# Substitutions in a minibinder for the Shigella lipoprotein carrier

The target was the outer-membrane lipoprotein carrier protein of Shigella flexneri.

Target sequence: DAASDLKSRLDKVSSFHASFTQKVTDGSGAAVQEGQGDLWVKRPNLFNWHMTQPDESILVSDGKTLWFYNPFVEQATATWLKDATGNTPFMLIARNQSSDWQQYNIKQNGDDFVLTPKASNGNLKQFTINVGRDGTIHQFSAVEQDDQRSSYQLKSQQNGAVDAAKFTFTPPQGVTVDDQRK

Starting binder sequence: EPDYNRPFTYEDWQEVEKLQIALRVLLRRMRENGGNDPDDQRELRRLERRLEDMKEYYRRRRQ

The two are predicted to dock like this:
């Protein structure tokens, strides 16, 4: 079925780096942001999502701890990865967990997958992804409840080994840790 | 009064990013219109206050 095919395609590549551009539009379709960043993945459970423009934000899994960091708030948050839900586009892609996909109704047309949440109480209305049978991710997007759309175009995907340092987060000098791990 | 004991969530993190987007859009509009529109000036103060409140909320969680 579509969920199985999506998971199988994403599993084709166990380790990769991709750069991306981001476009954000509001409910009227007006462009409100253009950004860029990088995604590193090493399955299972290791990933680094790093927006570099226009404002920096970082999400890193070291295999057990999921770290969130936005320099503006001068605080990094640590949670257990096992307690995280796949409720954002890059979390869904990086985790590629059957339990996350089971929370969506999935329609497939070739390489295009359109996911609609089964429950209406989350912040996502829709997630889309174009991913080939070879595991290459071309683009993905999310529509939120306020109709803001974030679209990500992957500029390149480089399969193969990724430096292990990408999956370690060290809080910068002067940044404290909000440690939510029980 | 805010619940400083509730966990900081990814949704809270996204709210900061949305406020940053809104501020950037407003500053671009003000540059285009000379910055003299009182409604824009009022909205600027509101957004700056909201961002500072989010930052203060997260600082208090450090304790």
């Amino acid at each position: 079925d579509a969920a199985s095919d999506l998971k199988s395609r994403l599993d084709k590549v166990s380790s990769f780096h991709a750069s991306f551009t981001q476009k954000v539009t509001d409910g009227s379709g007006a462009a409100v942001q253009e950004g860029q960043g990088d995604l590193w993945v090493k399955r299972p459970n290791l990933f680094n999502w790093h927006m570099t423009q226009p404002d920096e934000s970082i999400l890193v899994s070291d295999g057990k701890t999921l770290w969130f960091y936005n320099p503006f708030v001068e605080q990094a948050t640590a949670t257990w990865l096992k307690d995280a839900t796949g409720n954002t586009p890059f979390m869904l892609i990086a985790r590629n967990q059957s339990s996350d996909w089971q929370q969506y109704n999935i329609k497939q047309n070739g390489d295009d997958f359109v996911l609609t949440p089964k429950a209406s109480n989350g912040n996502l209305k829709q997630f889309t992804i174009n991913v080939g049978r070879d595991g290459t991710i071309h683009q993905f997007s999310a529509v939120e409840q306020d109709d803001q759309r974030s679209s990500y175009q992957l500029k390149s995907q480089q399969n193969g080994a990724v430096d292990a340092a990408k999956f370690t987060f060290t809080p910068p000098q002067g940044v404290t840790v909000d440690d939510q791990r029980k | 009064e805010p619940d400083y004991n509730r966990p900081f969530t990814y949704e809270d993190w996204q709210e900061v990013e949305k406020l940053q987007i809104a501020l950037r859009v407003l500053l671009r509009r003000m540059r285009e219109n000379g910055g003299n529109d009182p409604d824009d000036q009022r909205e600027l103060r509101r957004l700056e206050r909201r961002l500072e409140d989010m930052k203060e909320y997260y600082r208090r969680r450090r304790q």

All structures and outcomes below were computed with a structural model, so they are plausible predictions that no measurement has confirmed.

## 1. K18S and R28T

On the binder's first helix, K18 formed salt bridges with target E144 and D146, while R28 only grazed target A31. Introducing K18S and R28T left predicted binding about the same, and the start remained the baseline. S18 merely brushed E144, and T28 had no lasting partner. Either the bridges were dispensable, or new contacts, such as binder W13 against target L59, compensated.

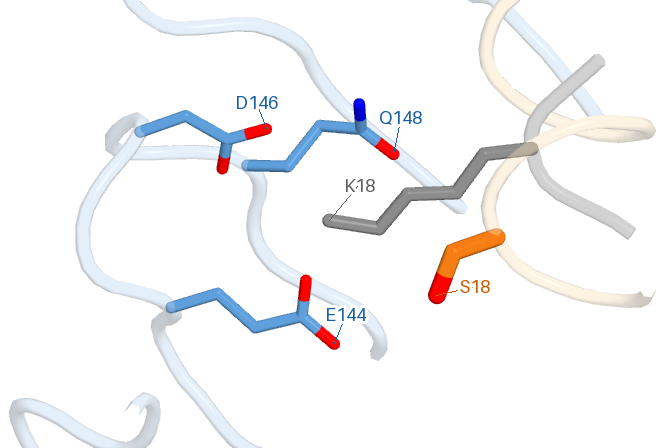
K18S near target E144, D146 and Q148, with the old side chain gray, the new one orange and target residues blue. Each close-up shows one of several predicted models, with close polar atoms joined by dashes; some don't hold up in repeat predictions, and the text doesn't count them.

## 2. R24L

R24L replaced a first-helix arginine that hydrogen-bonded to target Q33, lay against P54 and paired with D55. The design was a poorer predicted binder and could not be placed reliably on the target. Leucine offers neither charge nor side-chain hydrogen bonds, which probably mattered at this polar patch.

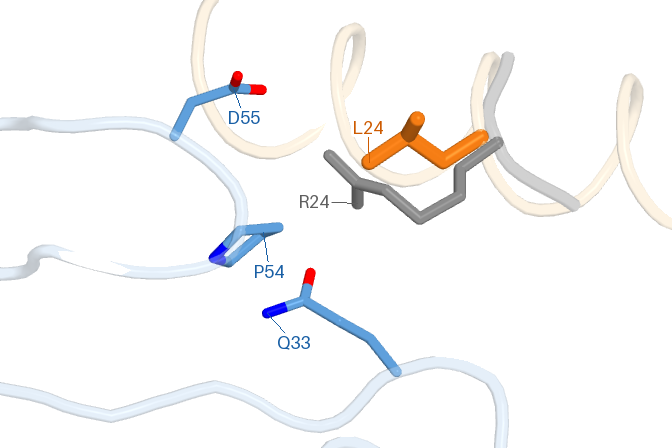
R24L beside target Q33, P54 and D55.

## 3. Q14S and K18F

In the first helix, Q14S shortened a residue that skimmed target T88, and K18F replaced the partner of target E144 and D146. Together they were predicted to impair binding, and the binding geometry became uncertain. Since serine had been tolerated at 18, a bulky nonpolar ring beside acids was a plausible cause, although Q14S could have contributed.

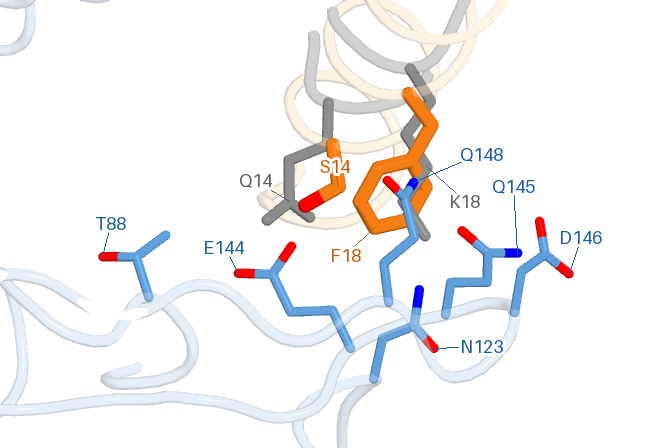
K18F and Q14S with target residues including T88, E144 and D146.

## 4. E11D and R61Y

E11D altered a first-helix residue with no stable target contact, and R61Y replaced a second-helix arginine paired with target D178. The design was roughly level with the baseline by the score. Neither new residue engaged the target consistently, suggesting that this salt bridge was expendable.

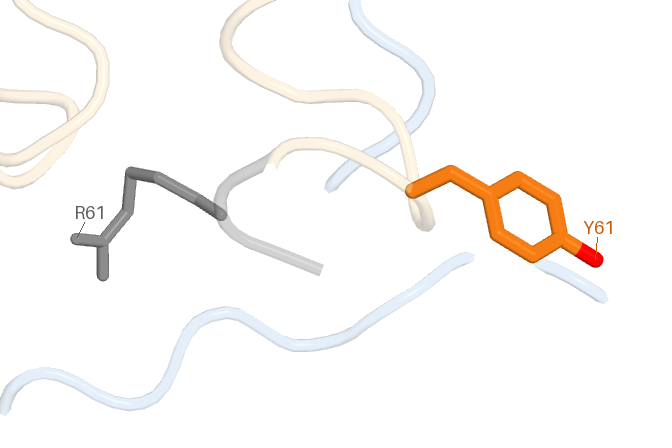
R61Y, with the old binder laid onto the new pose and no target residue close enough to draw.

## 5. R24M and L51E

R24M changed the arginine facing target Q33, P54 and D55, while L51E changed a second-helix leucine resting on target F72. This design was inferior by the score and had no dependable pose. Losing the arginine's polar bonds may have been enough, but a charge beside the aromatic ring could also have hurt.

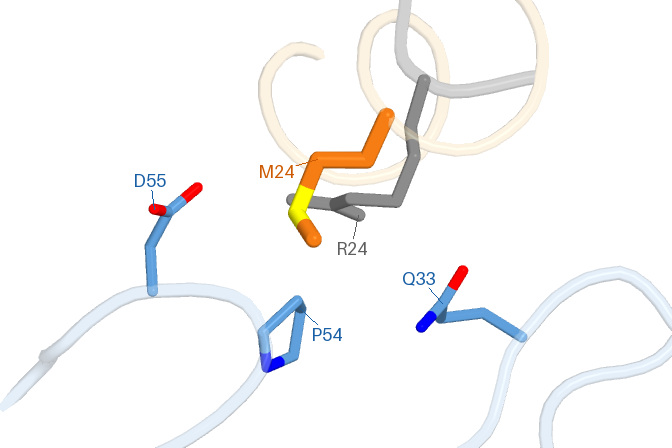
R24M beside target Q33, P54 and D55.

## 6. Q20H

Binder Q20, in the first helix, lay against target D55. Q20H alone was predicted to impair binding. No clear arrangement emerged to explain why, though histidine's rigid ring may have fitted less well than glutamine's flexible amide.

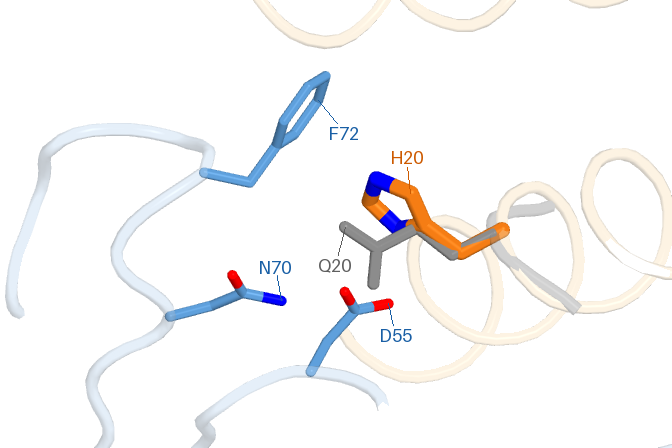
Q20H near target D55, N70 and F72.

## 7. R62N

Near the end of the second helix, binder R62 touched target Q75 and T176, hydrogen-bonding to the latter. R62N made little difference to predicted binding and was not kept. The shorter asparagine hydrogen-bonded to Q75 instead, perhaps offsetting the loss.

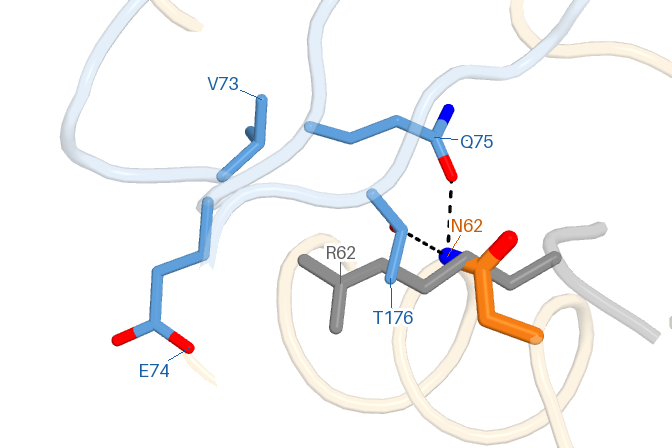
R62N with target V73, E74, Q75 and T176.

## 8. Q20E and R24K

Q20E and R24K altered two first-helix neighbours of target D55, the second of which also contacted Q33 and P54. The result was a poorer predicted binder whose placement was unresolved. Glutamate may have repelled D55, and lysine, although positive, lacks arginine's broad hydrogen-bonding group. The two effects could not be separated.

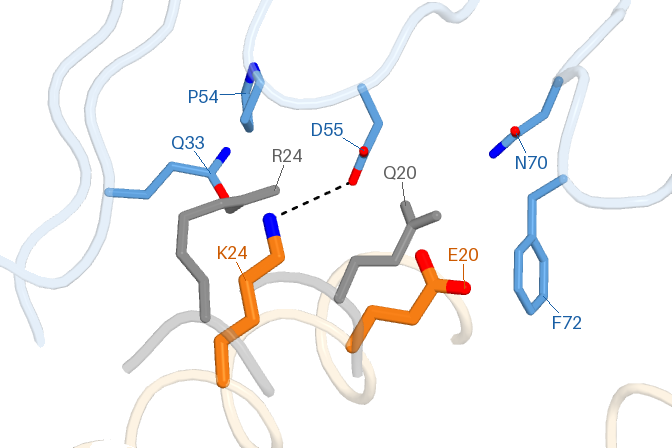
R24K and Q20E with target Q33, P54, D55, N70 and F72.

## 9. Q20M and K55A

Q20M replaced the glutamine beside target D55. K55A truncated a second-helix lysine that leaned on target F72 and formed a salt bridge with E74. The pair was predicted to impair binding severely, leaving no trustworthy pose. Removing polar groups from both helices may have compounded the damage.

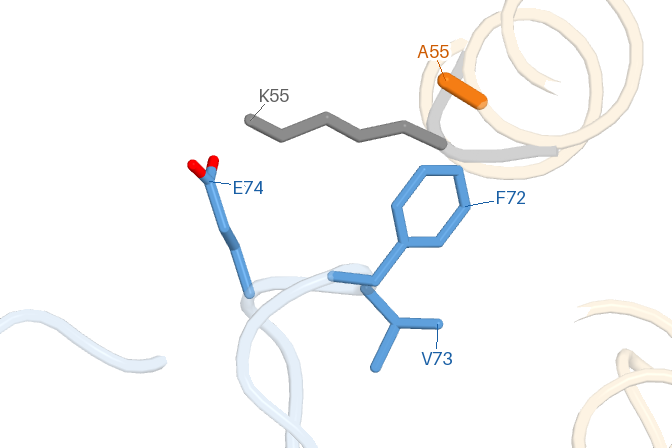
K55A beside target F72, V73 and E74.

## 10. K18S and K55F

K18S removed the lysine paired with target E144 and D146, and K55F the one contacting F72 and E74. By the score, this design was inferior, and its contacts could not be assigned. The earlier tolerance of K18S made K55F the likelier cause.

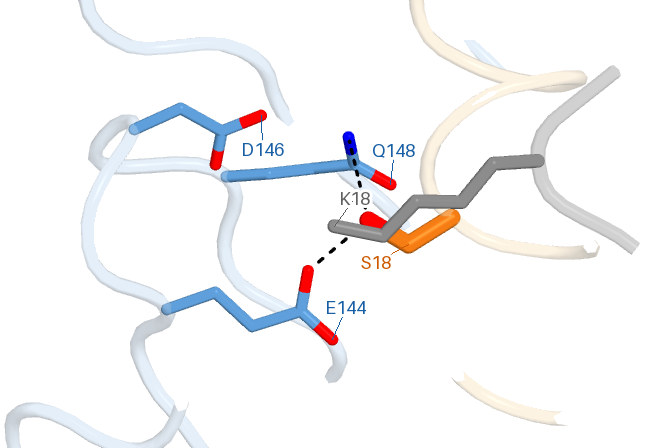
K18S near target E144, D146 and Q148.

## 11. K55I

K55I changed only the second-helix lysine beside target F72 and E74. It gave a poorer predicted binder with an uncertain orientation, so the start was still the baseline. Every design with a nonpolar residue here had fared worse, suggesting that a flexible, positive side chain better suited the surroundings of E74.

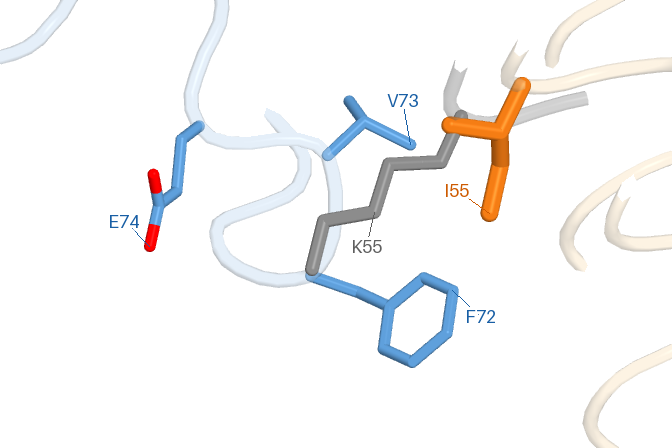
K55I beside target F72, V73 and E74.

## 12. Q14R and L51T

Q14R replaced the first-helix glutamine that skimmed target T88, and L51T the second-helix leucine on target F72. This design was a far better predicted binder and became the baseline.

R14 formed a salt bridge with target E144 and a hydrogen bond to Q148. T51 stayed against F72, joined by binder L19 and Q20. Binder K55 lost its F72 contact and E74 bridge, so neither was essential in this setting. Arginine's reach toward the acidic patch was an appealing explanation, but neither substitution was tested alone.

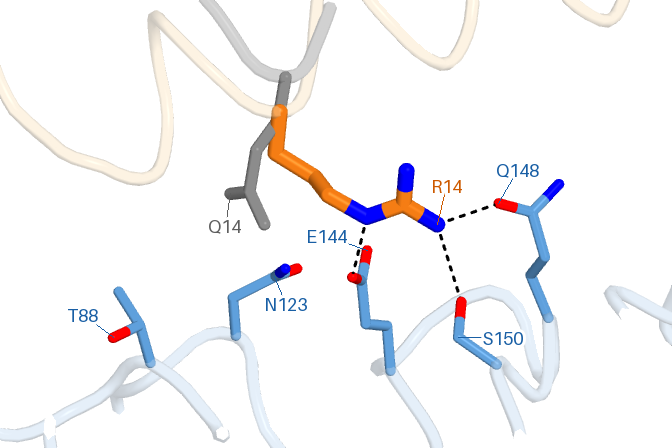
Q14R among target T88, N123, E144, Q148 and S150.

## 13. R6N

In the binder's opening loop, R6 made only glancing contact with target Q180. R6N proved far inferior to the new baseline by the score. N6 had no persistent partner, and binder F8, M54 and R62 lost contacts with target Q75, V73 and the E74 backbone, respectively. The arginine's own contacts did not explain so large an effect; it may have helped position the loop.

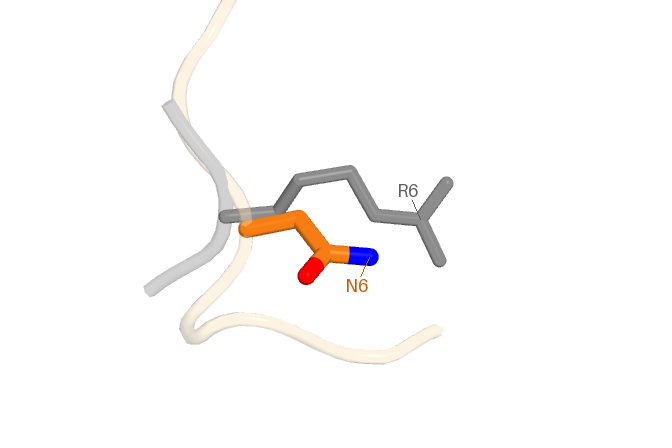
R6N, with no target residue near enough to draw.

## 14. V16I

Binder V16, on the first helix, sat against target N70 and V73. V16I was predicted to improve binding and joined Q14R and L51T in the baseline. Isoleucine kept both contacts and also reached target Q75, so its extra carbon probably filled a small gap while preserving valine's branched shape.

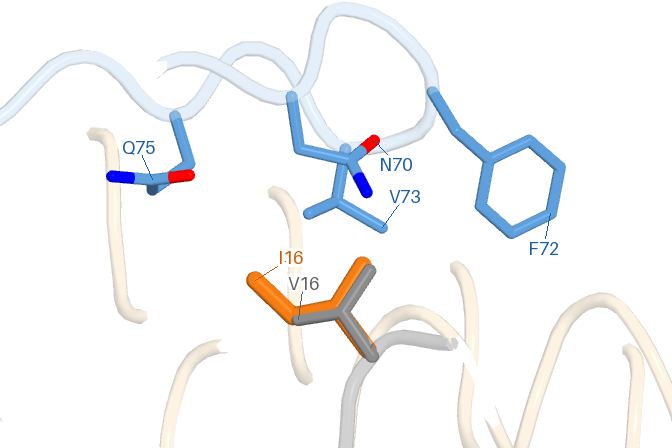
V16I with target N70, F72, V73 and Q75.

## 15. W13F and V25P

In the first helix, W13 nestled among target W49, S57, I58, L59 and F68, while V25 touched target V32. W13F with V25P produced a much poorer predicted binder. F13 lost W49 and I58 while gaining Y69 and N70, and P25 made no sustained contact. The smaller ring may have filled the site less well, and proline, lacking a backbone amide hydrogen, may have disturbed the helix.

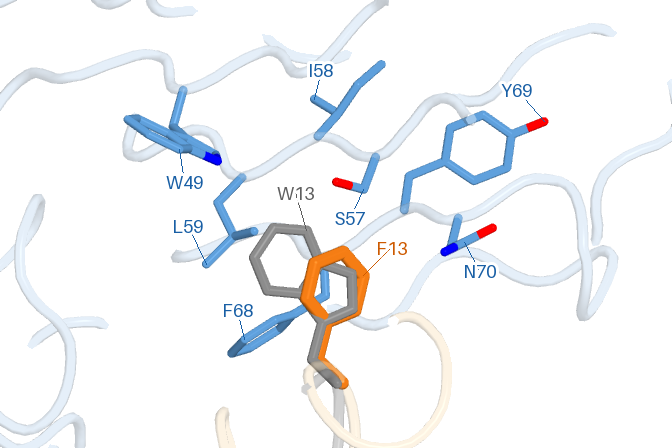
W13F among target residues including W49, I58, L59 and F68.

## 16. E11L and R62N

In this baseline, first-helix E11 touched target N123. Second-helix R62 lay along target T176, V177 and D178, hydrogen-bonding to T176 and the E74 backbone. E11L with R62N was predicted to impair binding greatly, and no pose was well defined. R62N had been neutral earlier, which cast suspicion on E11L, but the arginine now had more contacts to lose.

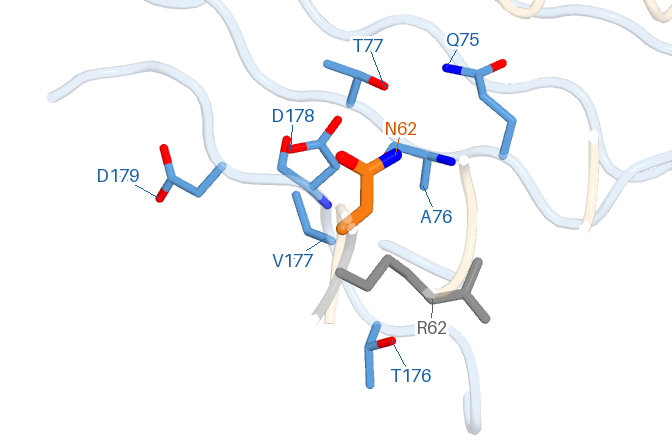
R62N, with the variant laid onto the earlier design's pose, near target residues including Q75, T176 and D178.

## 17. L23R

First-helix L23 lightly touched target F72. L23R was inferior by the score and was not kept. The arginine found no steady partner, and binder I16 lost contact with target N70 and Q75, suggesting that the substitution shifted nearby packing.

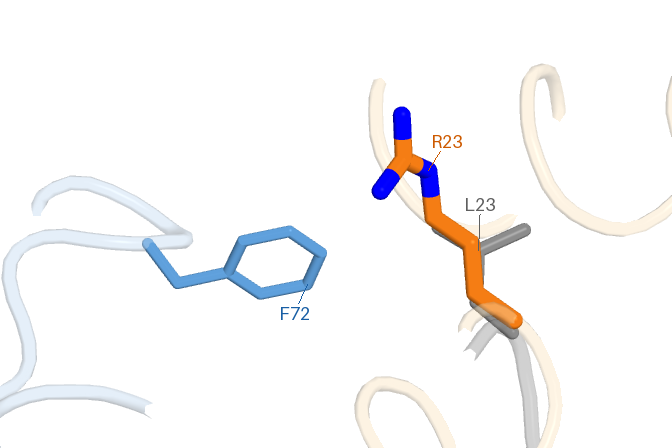
L23R beside target F72.

## The final design and what the target favors

Design 14, carrying Q14R, V16I and L51T, was the best overall. It was a far better predicted binder than the start, with a confidently modelled interface.

Final sequence: EPDYNRPFTYEDWREIEKLQIALRVLLRRMRENGGNDPDDQRELRRLERRTEDMKEYYRRRRQ

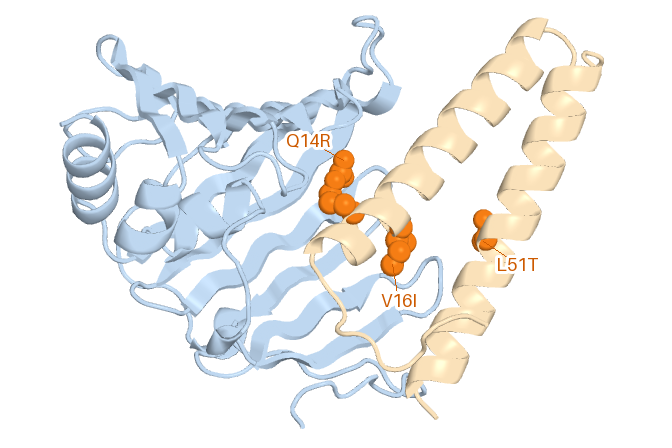
The final complex, with the target pale blue, the binder pale orange and side chains that differ from the start as orange spheres.

The predictions favored a first helix combining nonpolar packing with well-placed charge. Binder W13 supplied a large ring against target W49, L59 and F68, and isoleucine at 16 outperformed valine beside target V73 and Q75. Arginine at 24 and glutamine at 20 were preferred near target D55, and the best design paired R14 with target E144. On the second helix, it placed a small, uncharged threonine at 51 against target F72 and kept K55 and R62.

The predictions argued against replacing binder R6, Q20 or R24, putting arginine at 23, or making 55 nonpolar. Evidence against phenylalanine at 13 or 18, leucine at 11, proline at 25 and glutamate at 51 came only from paired substitutions. The salt bridges of binder K18 and R61 appeared dispensable in the starting design, so visible contacts alone were an incomplete guide to which residues mattered.